A nanobody design series against replication factor A protein 3

Target, replication factor A protein 3 from Lipomycetaceae: MPADSTPRVNATHLHIYPNQTVRLVGKVMEINGDVAVLDAKGTVRVFVPSDNTMAIGHAFEVTGKVQPDLTIRMLDGTDFGTGLNMDNANTLADLVQRFPDIFFSK

Starting nanobody (VHH): QVQLQESGGGLVQAGGSLRLSCAASGSISSFNSMGWYRQAPGKLRELVAAIFRDGITKYADSVKGRFTISRDNAKNTVYLQMNSLKAEDTAVYYCNAAYVTRYETYQYWGQGTQVTVSS

Co-folded model of the target and the binder:
Amino acid sequence: MPADSTPRVNATHLHIYPNQTVRLVGKVMEINGDVAVLDAKGTVRVFVPSDNTMAIGHAFEVTGKVQPDLTIRMLDGTDFGTGLNMDNANTLADLVQRFPDIFFSK
Amino acid sequence: QVQLQESGGGLVQAGGSLRLSCAASGSISSFNSMGWYRQAPGKLRELVAAIFRDGITKYADSVKGRFTISRDNAKNTVYLQMNSLKAEDTAVYYCNAAYVTRYETYQYWGQGTQVTVSS
Repeated sequence: MPADSTPRVNATHLHIYPNQTVRLVGKVMEINGDVAVLDAKGTVRVFVPSDNTMAIGHAFEVTGKVQPDLTIRMLDGTDFGTGLNMDNANTLADLVQRFPDIFFSK
Repeated sequence: QVQLQESGGGLVQAGGSLRLSCAASGSISSFNSMGWYRQAPGKLRELVAAIFRDGITKYADSVKGRFTISRDNAKNTVYLQMNSLKAEDTAVYYCNAAYVTRYETYQYWGQGTQVTVSS
């Protein structure tokens, strides 16, 4: 069985996955035209489609392709609202990266 | 500013082995990760192997079981042992070091070393 084809990451892991599609949960801090700035244990700039539904202060799960400059080109997103614990989300990404066998048994 | 220099590349027959070295101009113990990436002509750069500060390693599926990343903090050097080489391993191999802060990821890249695997 192949490894996880859509790795769960926070900002600290992006450099590992150039040109790959990743999943990232971040809190939306700014929206400036087609660029959203998210916080996910670090700052992540996300290029968003014109019909995106991001709202400042919400946690979003972004599925997107990591660019060479470590921005993400968004392909899909899920709004988790204002109640998500970002520390837990960032820790989950850290644990998945450190212990993939526990999360993706083959 | 840290500089990385790769060595150990070359021409090798399929089934053979090479050991790449990446010497850093300063201490490597402070980096969050170091690793090897490769790029074949007409293809995008891809992860080959990474080693994190805590010693956890990651490998691309295509090299798992054949390649081993290691480091020597005293020598400020990261190694890639490549065994059972295949034609599809032909690429330029780049050493990478990453220093991650809350606001940015600073990456340092070597110039690359060519690995060519002949059949």

The site centred on target H15 and I16, two helical residues. Binder S33, Y37, A98, T105 and Q107 surrounded the histidine, while binder Y37, L47 and F52 covered the isoleucine. On one flank CDR2 reached the target helix bearing Q97 and R98, and on the other CDR3 met the strand residues T43 and L70. All structures and binding effects described here were computed, and experiments would be needed to confirm them.

Numbering is sequential along each chain and follows no antibody scheme. Every replacement was made in the binder, and each step was compared with the best design up to that point, called the template.

1. F52W/R53S/T105D changed F52, which lay against target I16, R53, which had no steady partner, and T105, which touched target H15 and L70. The variant was predicted to bind much more weakly and could not be placed reliably on the target. Added bulk or a new charge near the central helix may have been responsible, but the effects were not separable.

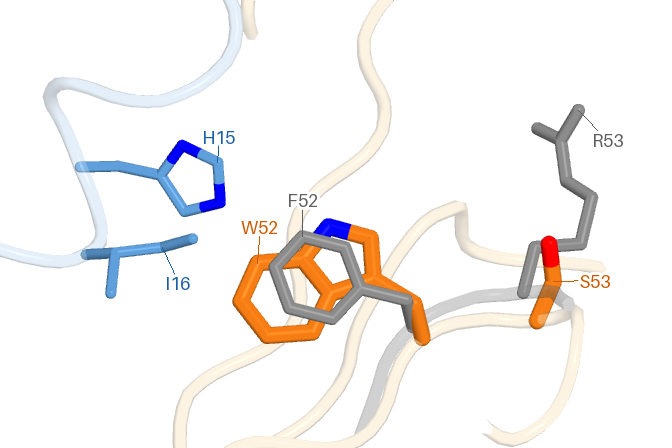
F52W and R53S near target H15 and I16, overlaid on the template pose, with old side chains gray, new ones orange and target residues blue. Only one of the repeated predictions is pictured each time, with dashes for its possible hydrogen bonds; only those that persist from model to model count as bonds in the text.

2. In F52Y/D54T/R102F, the ring on target I16 was replaced along with two charged residues: D54 had paired with target R98, and R102 with target D39. A large destabilization of the complex was predicted, with no dependable binding mode. Neither new side chain at 54 or 102 could form a salt bridge, a plausible cost.

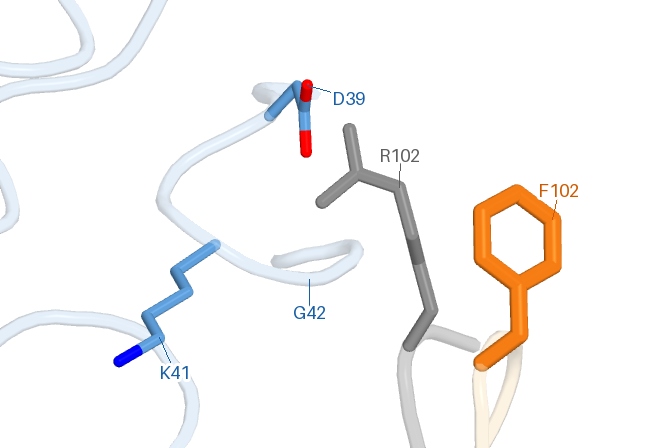
R102F overlaid on the template pose, with target D39, K41 and G42.

3. R102K/T105L/Q107H altered CDR3, where R102 engaged target D39 and T43, T105 touched target H15 and L70, and Q107 also touched H15. Predicted binding was far weaker, and the geometry was uncertain. Lysine preserved the charge at 102, so changes in shape or hydrogen bonding were likelier causes.

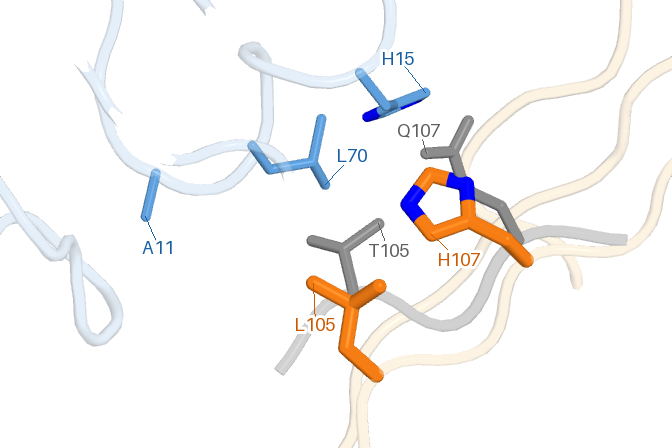
T105L and Q107H on the template pose, beside target A11, H15 and L70.

4. F52W/K58Y/Q107T replaced the lysine that hydrogen-bonded to the backbone of target Q97, together with F52 on target I16 and Q107 on target H15. The set was predicted to destabilize the complex severely, leaving no trustworthy contacts. A rigid tyrosine may have been unable to follow the lysine's path to the backbone.

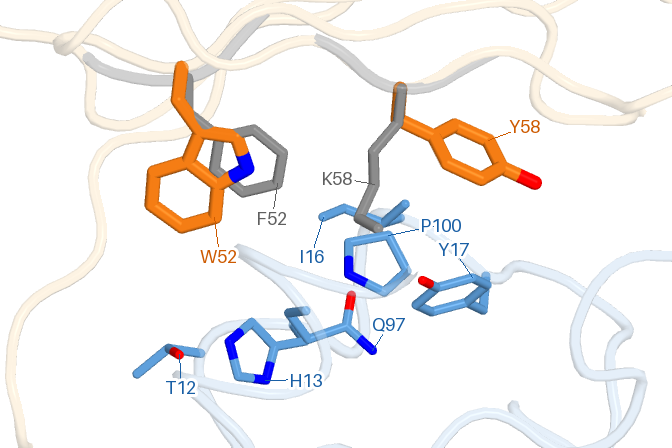
F52W and K58Y on the template pose, with target residues including I16, Y17 and Q97.

5. Before D54Y/A98H/V100E, D54 formed a salt bridge with target R98, A98 rested on target H15, and V100 on target T12. This variant was expected to bind far more weakly, and its orientation was unresolved. Removing the ion pair or putting a carboxylate at a packing position could each have contributed.

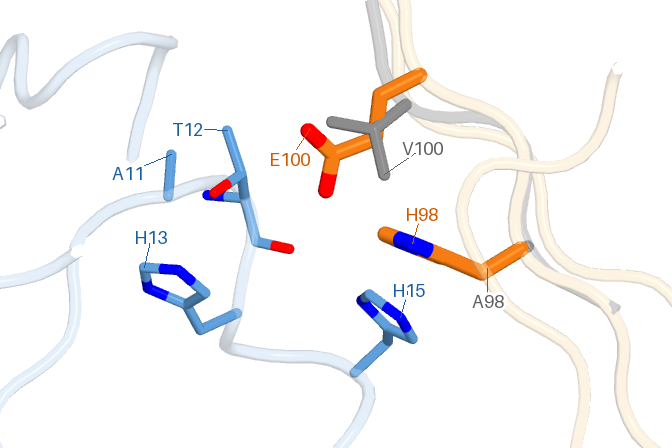
V100E and A98H on the template pose, near target A11, T12, H13 and H15.

6. S33N/F52V/N96S involved the serine hydrogen-bonded to target H15, the ring on target I16, and an asparagine that only grazed H15. Much weaker binding was predicted, without a well-defined complex. Valine probably covered less of the isoleucine, and asparagine may have fitted poorly in the serine's place.

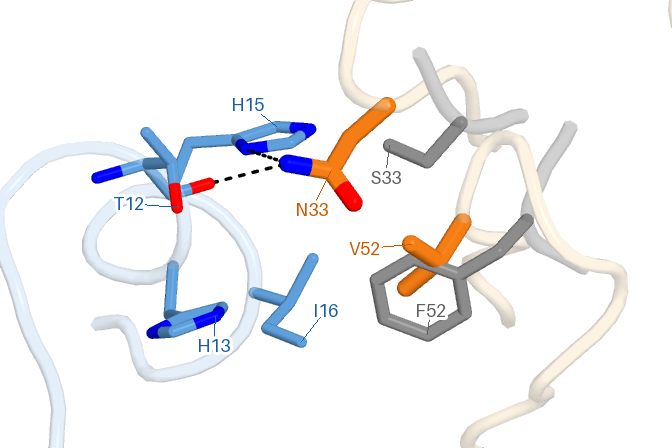
S33N and F52V with target T12, H13, H15 and I16.

7. K58M/A98Y/R102I affected the bond from K58 to the target Q97 backbone, the contact of A98 with target H15, and the links from R102 to target D39 and T43. The replacements were predicted to destabilize the complex greatly, and no reliable arrangement emerged. Two polar anchors had become hydrophobic, and tyrosine may also have crowded the histidine.

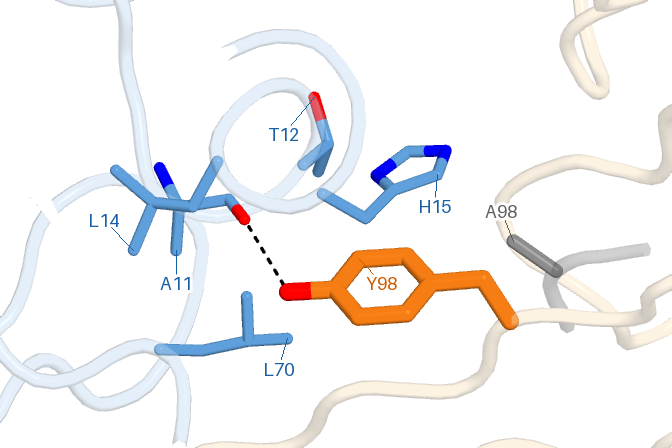
A98Y among target A11, T12, L14, H15 and L70.

8. K58R/A98H/Y103N again changed the residues facing target Q97 and H15, along with Y103, which brushed target T43. The variant was predicted to bind more tightly and became the template. R58 lay against target I16 and hydrogen-bonded to target Y17 and Q97, while H98 contacted target T12 and H15 and hydrogen-bonded to the latter. N103 stayed peripheral. Elsewhere, binder N32 gained contact with target T12 and binder F52 with target H13, whereas binder Y37, R45 and T105 lost contacts with target P18, N19 and H15, respectively. The extra hydrogen bonding offered by guanidinium and imidazole groups probably outweighed these losses, although no replacement was tested alone.

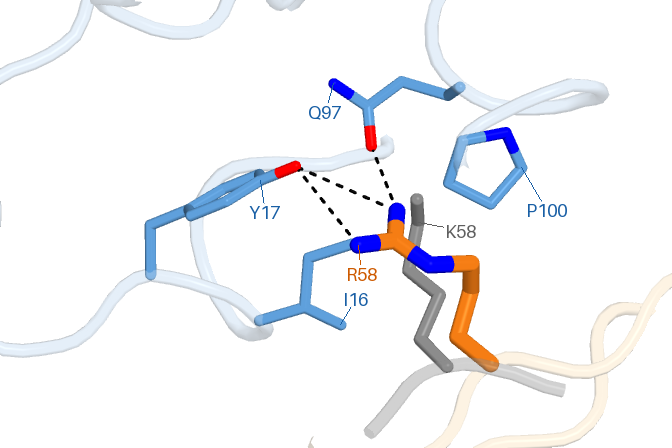
K58R with target I16, Y17, Q97 and P100.

9. D54N/T101V/R102Q was applied to the new template, in which D54 only skimmed target R98, T101 skimmed target G42 and T43, and R102 made a backbone hydrogen bond to T43. It was predicted to bind much more weakly, with no settled placement. Such light or backbone-mediated contacts did not readily explain so large a loss.

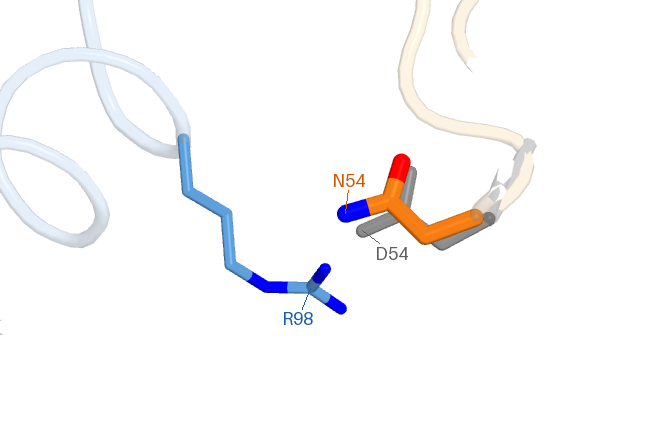
D54N overlaid on the template pose, opposite target R98.

10. S33Q/N96H/Q107M replaced S33, hydrogen-bonded to target H15, N96, at the fringe of the same residue, and Q107, now against target L70. Severe destabilization was predicted, and the interface could not be defined. Two larger side chains may have overfilled the space around the histidine.

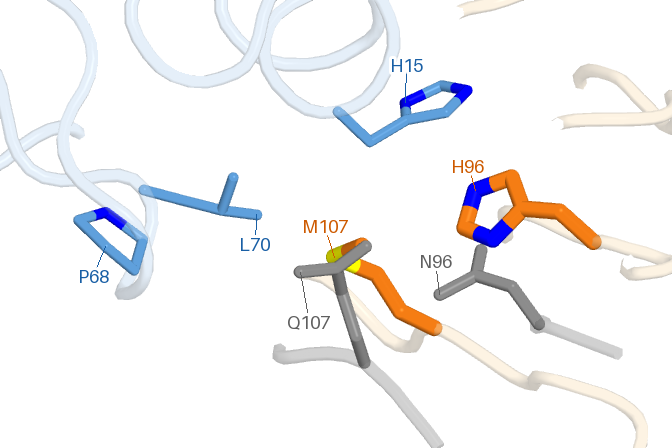
Q107M and N96H with target H15, P68 and L70.

11. F52T/I56L/H98A changed F52, which spanned target H13, H15 and I16, I56, which leaned on target R98, and H98, which met target T12 and H15. The variant was computed to bind far more weakly and lacked a reliable pose. Shrinking both 52 and 98 probably left the central helix poorly covered.

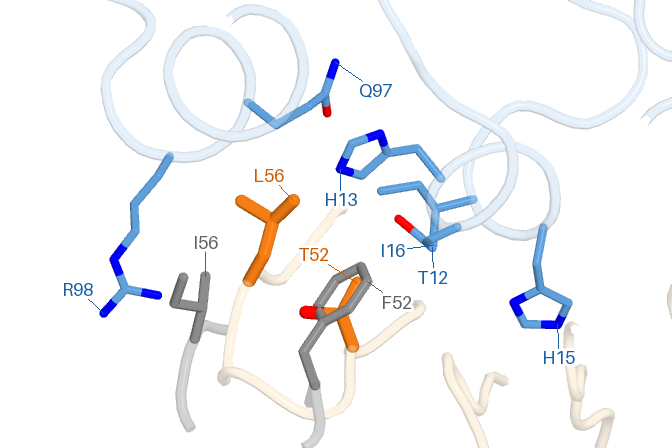
F52T and I56L with target residues including H15, I16 and R98.

12. R58I/H98Q/R102T altered three hydrogen-bonding residues, whose respective target partners were Y17 and Q97, H15, and T43. It was predicted to destabilize the complex strongly, and new contacts could not be assigned. The isoleucine side chain could make none of the arginine's hydrogen bonds, one likely contribution.

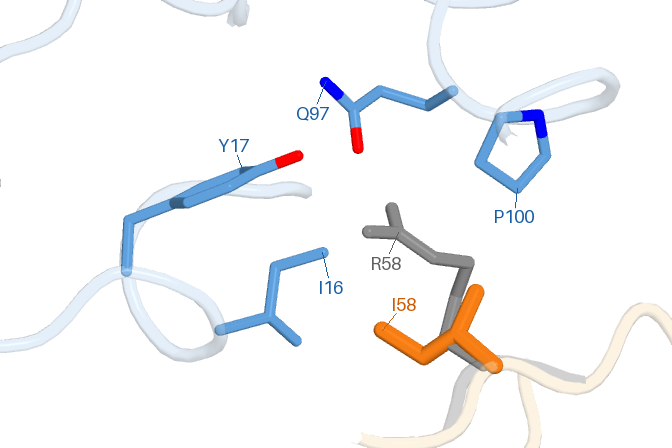
R58I on the template pose, facing target I16, Y17, Q97 and P100.

13. R58Y alone replaced the arginine that touched target I16 and bonded to target Y17 and Q97. Predicted binding became much weaker, and no binding mode was convincing. This loss could be assigned to position 58, which apparently needed a long, flexible, positively charged donor that tyrosine could not imitate.

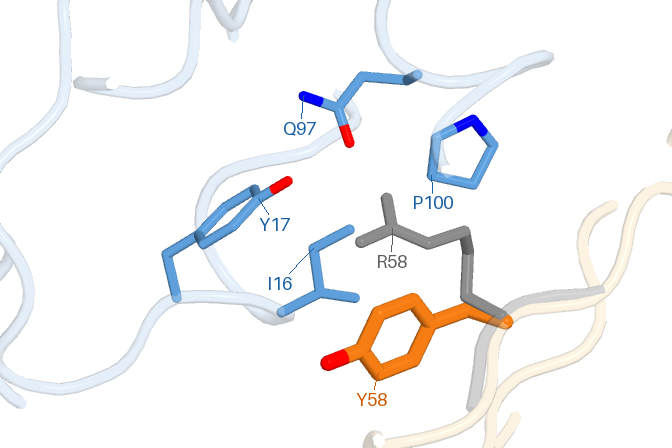
R58Y on the template pose, facing target I16, Y17, Q97 and P100.

14. F52W/N103Y/Q107E changed the ring over target H13, H15 and I16, the marginal N103 near target T43 and R45, and Q107 on target L70. The combination was predicted to bind far more weakly, with an uncertain pose. A carboxylate beside the hydrophobic leucine may have been unfavorable, but this was not isolated.

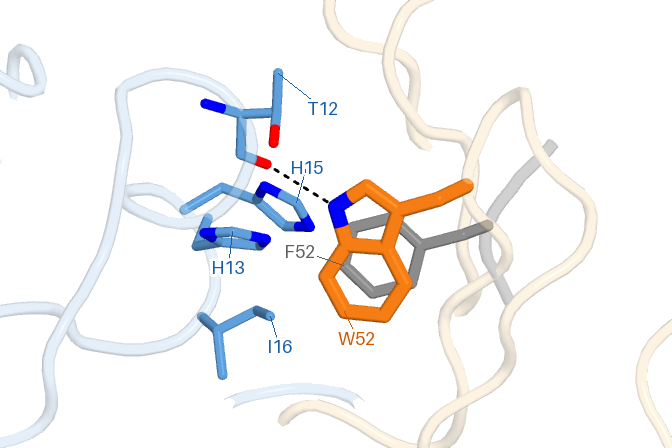
F52W with target T12, H13, H15 and I16.

15. I56M exchanged the branched side chain resting on target R98 for a longer, unbranched one. It was predicted to stabilize the complex and was carried forward. M56 touched the same residue, so the contacts alone did not explain the gain. A flexible methionine may have fitted more closely along the aliphatic part of the arginine.

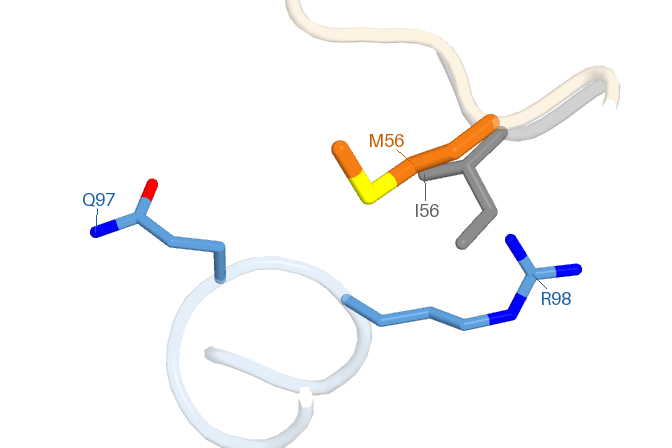
I56M beside target Q97 and R98.

16. F52W/N103W/Y106A replaced F52 on target H13, H15 and I16, N103 at the edge of target T43, and Y106, which had no persistent contact. Tighter binding was predicted, and all three entered the template. W52 kept the ring's contacts and added a hydrogen bond to the target T12 backbone, while W103 and A106 only grazed target T43 and L70, respectively. Binder S33 now also packed against target H15, binder V100 met target A11, and binder T101 bonded backbone to backbone with target T43. The indole NH, a donor that phenylalanine lacks, plausibly helped. However, F52W had also been present in steps 1, 4 and 14, so the accompanying residues mattered, and a resettling of CDR3 may have shared the credit.

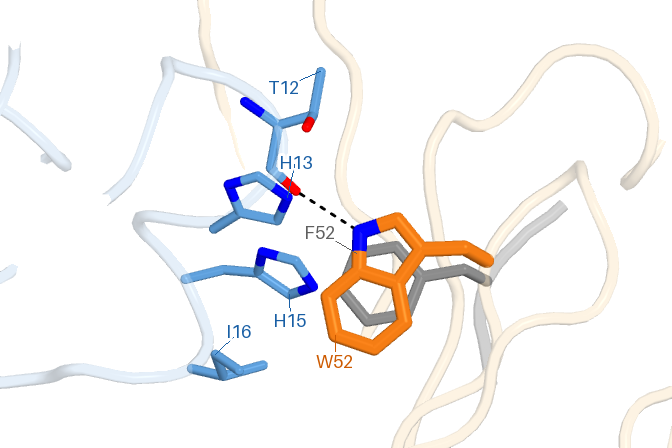
F52W alongside target T12, H13, H15 and I16.

17. R58N shortened the arginine, which in this template hydrogen-bonded to target Q97, including its backbone, and lay against target P100. The variant was predicted to bind much more weakly. N58 merely brushed target I16, and binder S33 lost its packing on target H15, as did binder Q107 its bond to the target P68 backbone. Asparagine, though polar, was probably too short to reach the flanking helix.

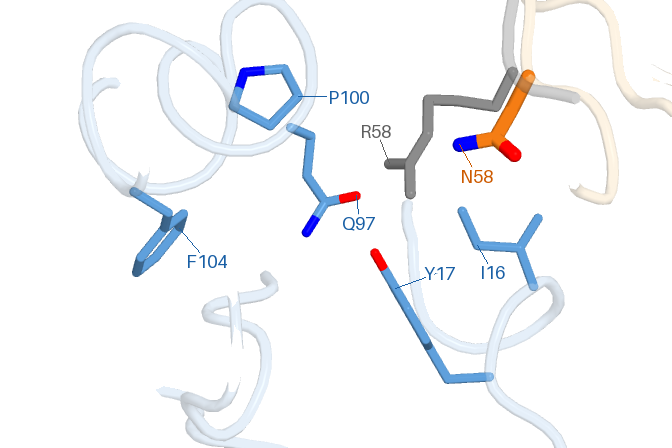
R58N with target I16, Y17, Q97, P100 and F104.

18. V100R put a long, charged side chain where valine had rested on target A11. A large destabilization was predicted, and the binder had no dependable position. Together with the glutamate included in step 5, this suggested that the spot suited a compact nonpolar residue better than either charge.

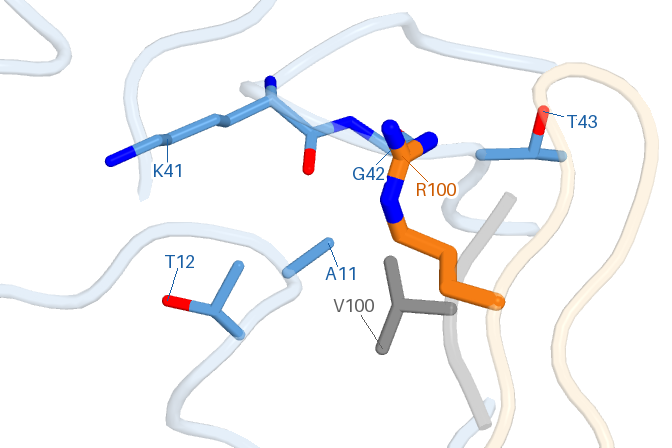
V100R on the template pose, near target A11, T12, K41, G42 and T43.

19. T105D replaced a threonine that hydrogen-bonded to the target T43 backbone and touched target L70. This variant was predicted to bind more weakly, though the loss was smaller than in the other rejected steps. D105 stayed against the leucine but lost the hydrogen bond. Binder Q107 traded its bond to target P68 for contact with target H15, and binder S33 and V100 lost packing on target H15 and A11. Unlike a hydroxyl, a carboxylate cannot donate to a backbone carbonyl, which may have let CDR3 shift.

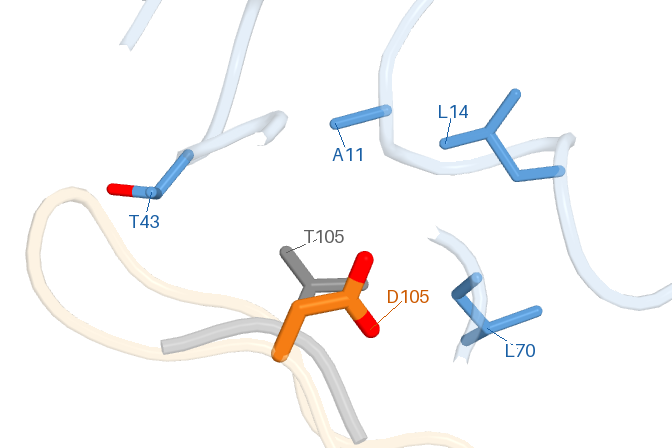
T105D with target A11, L14, T43 and L70.

The best design was that of step 16, which carried F52W/I56M/K58R/A98H/Y103W/Y106A relative to the start. It was predicted to bind much more tightly than the starting nanobody, and its interface was modelled with confidence.

Final nanobody: QVQLQESGGGLVQAGGSLRLSCAASGSISSFNSMGWYRQAPGKLRELVAAIWRDGMTRYADSVKGRFTISRDNAKNTVYLQMNSLKAEDTAVYYCNAHYVTRWETAQYWGQGTQVTVSS

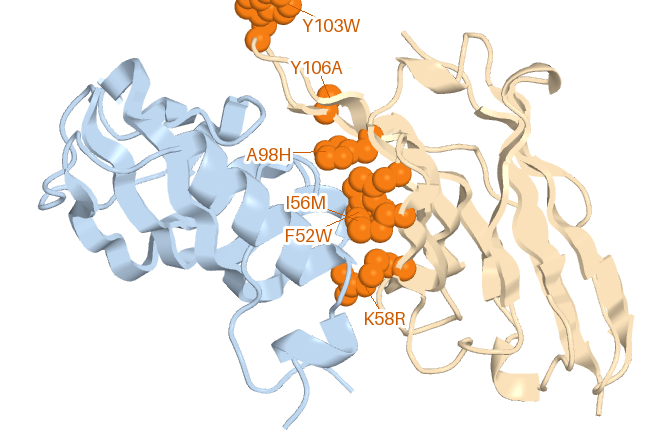
The whole final complex, with the target pale blue, the binder pale orange and side chains that differ from the start as orange spheres.

Overall, the predictions favored a binder that enclosed target T12, H13, H15 and I16 with both packing and hydrogen bonds. Tryptophan at binder position 52 and histidine at 98 supplied rings able to do both, although each arrived with other replacements. They were supported by binder N32, the small S33, and framework Y37 and L47.

At the helical flank containing target Q97 and R98, the predictions favored a long cationic donor at binder 58 and a flexible hydrophobic residue at 56, with binder D54 opposite the target arginine. On the other flank they favored a compact nonpolar residue at binder 100 and a hydroxyl at 105. There, the backbone of binder T101 and R102 bonded to target T43, and binder Q107 met target P68 and L70.

The clearest choices to avoid, each predicted to weaken binding on its own, were tyrosine or asparagine at 58, arginine at 100 and aspartate at 105. Shrinking the ring at 52, enlarging S33, and replacing D54, R102 or Q107 were also disfavored, but only in combinations, so their individual costs remained uncertain.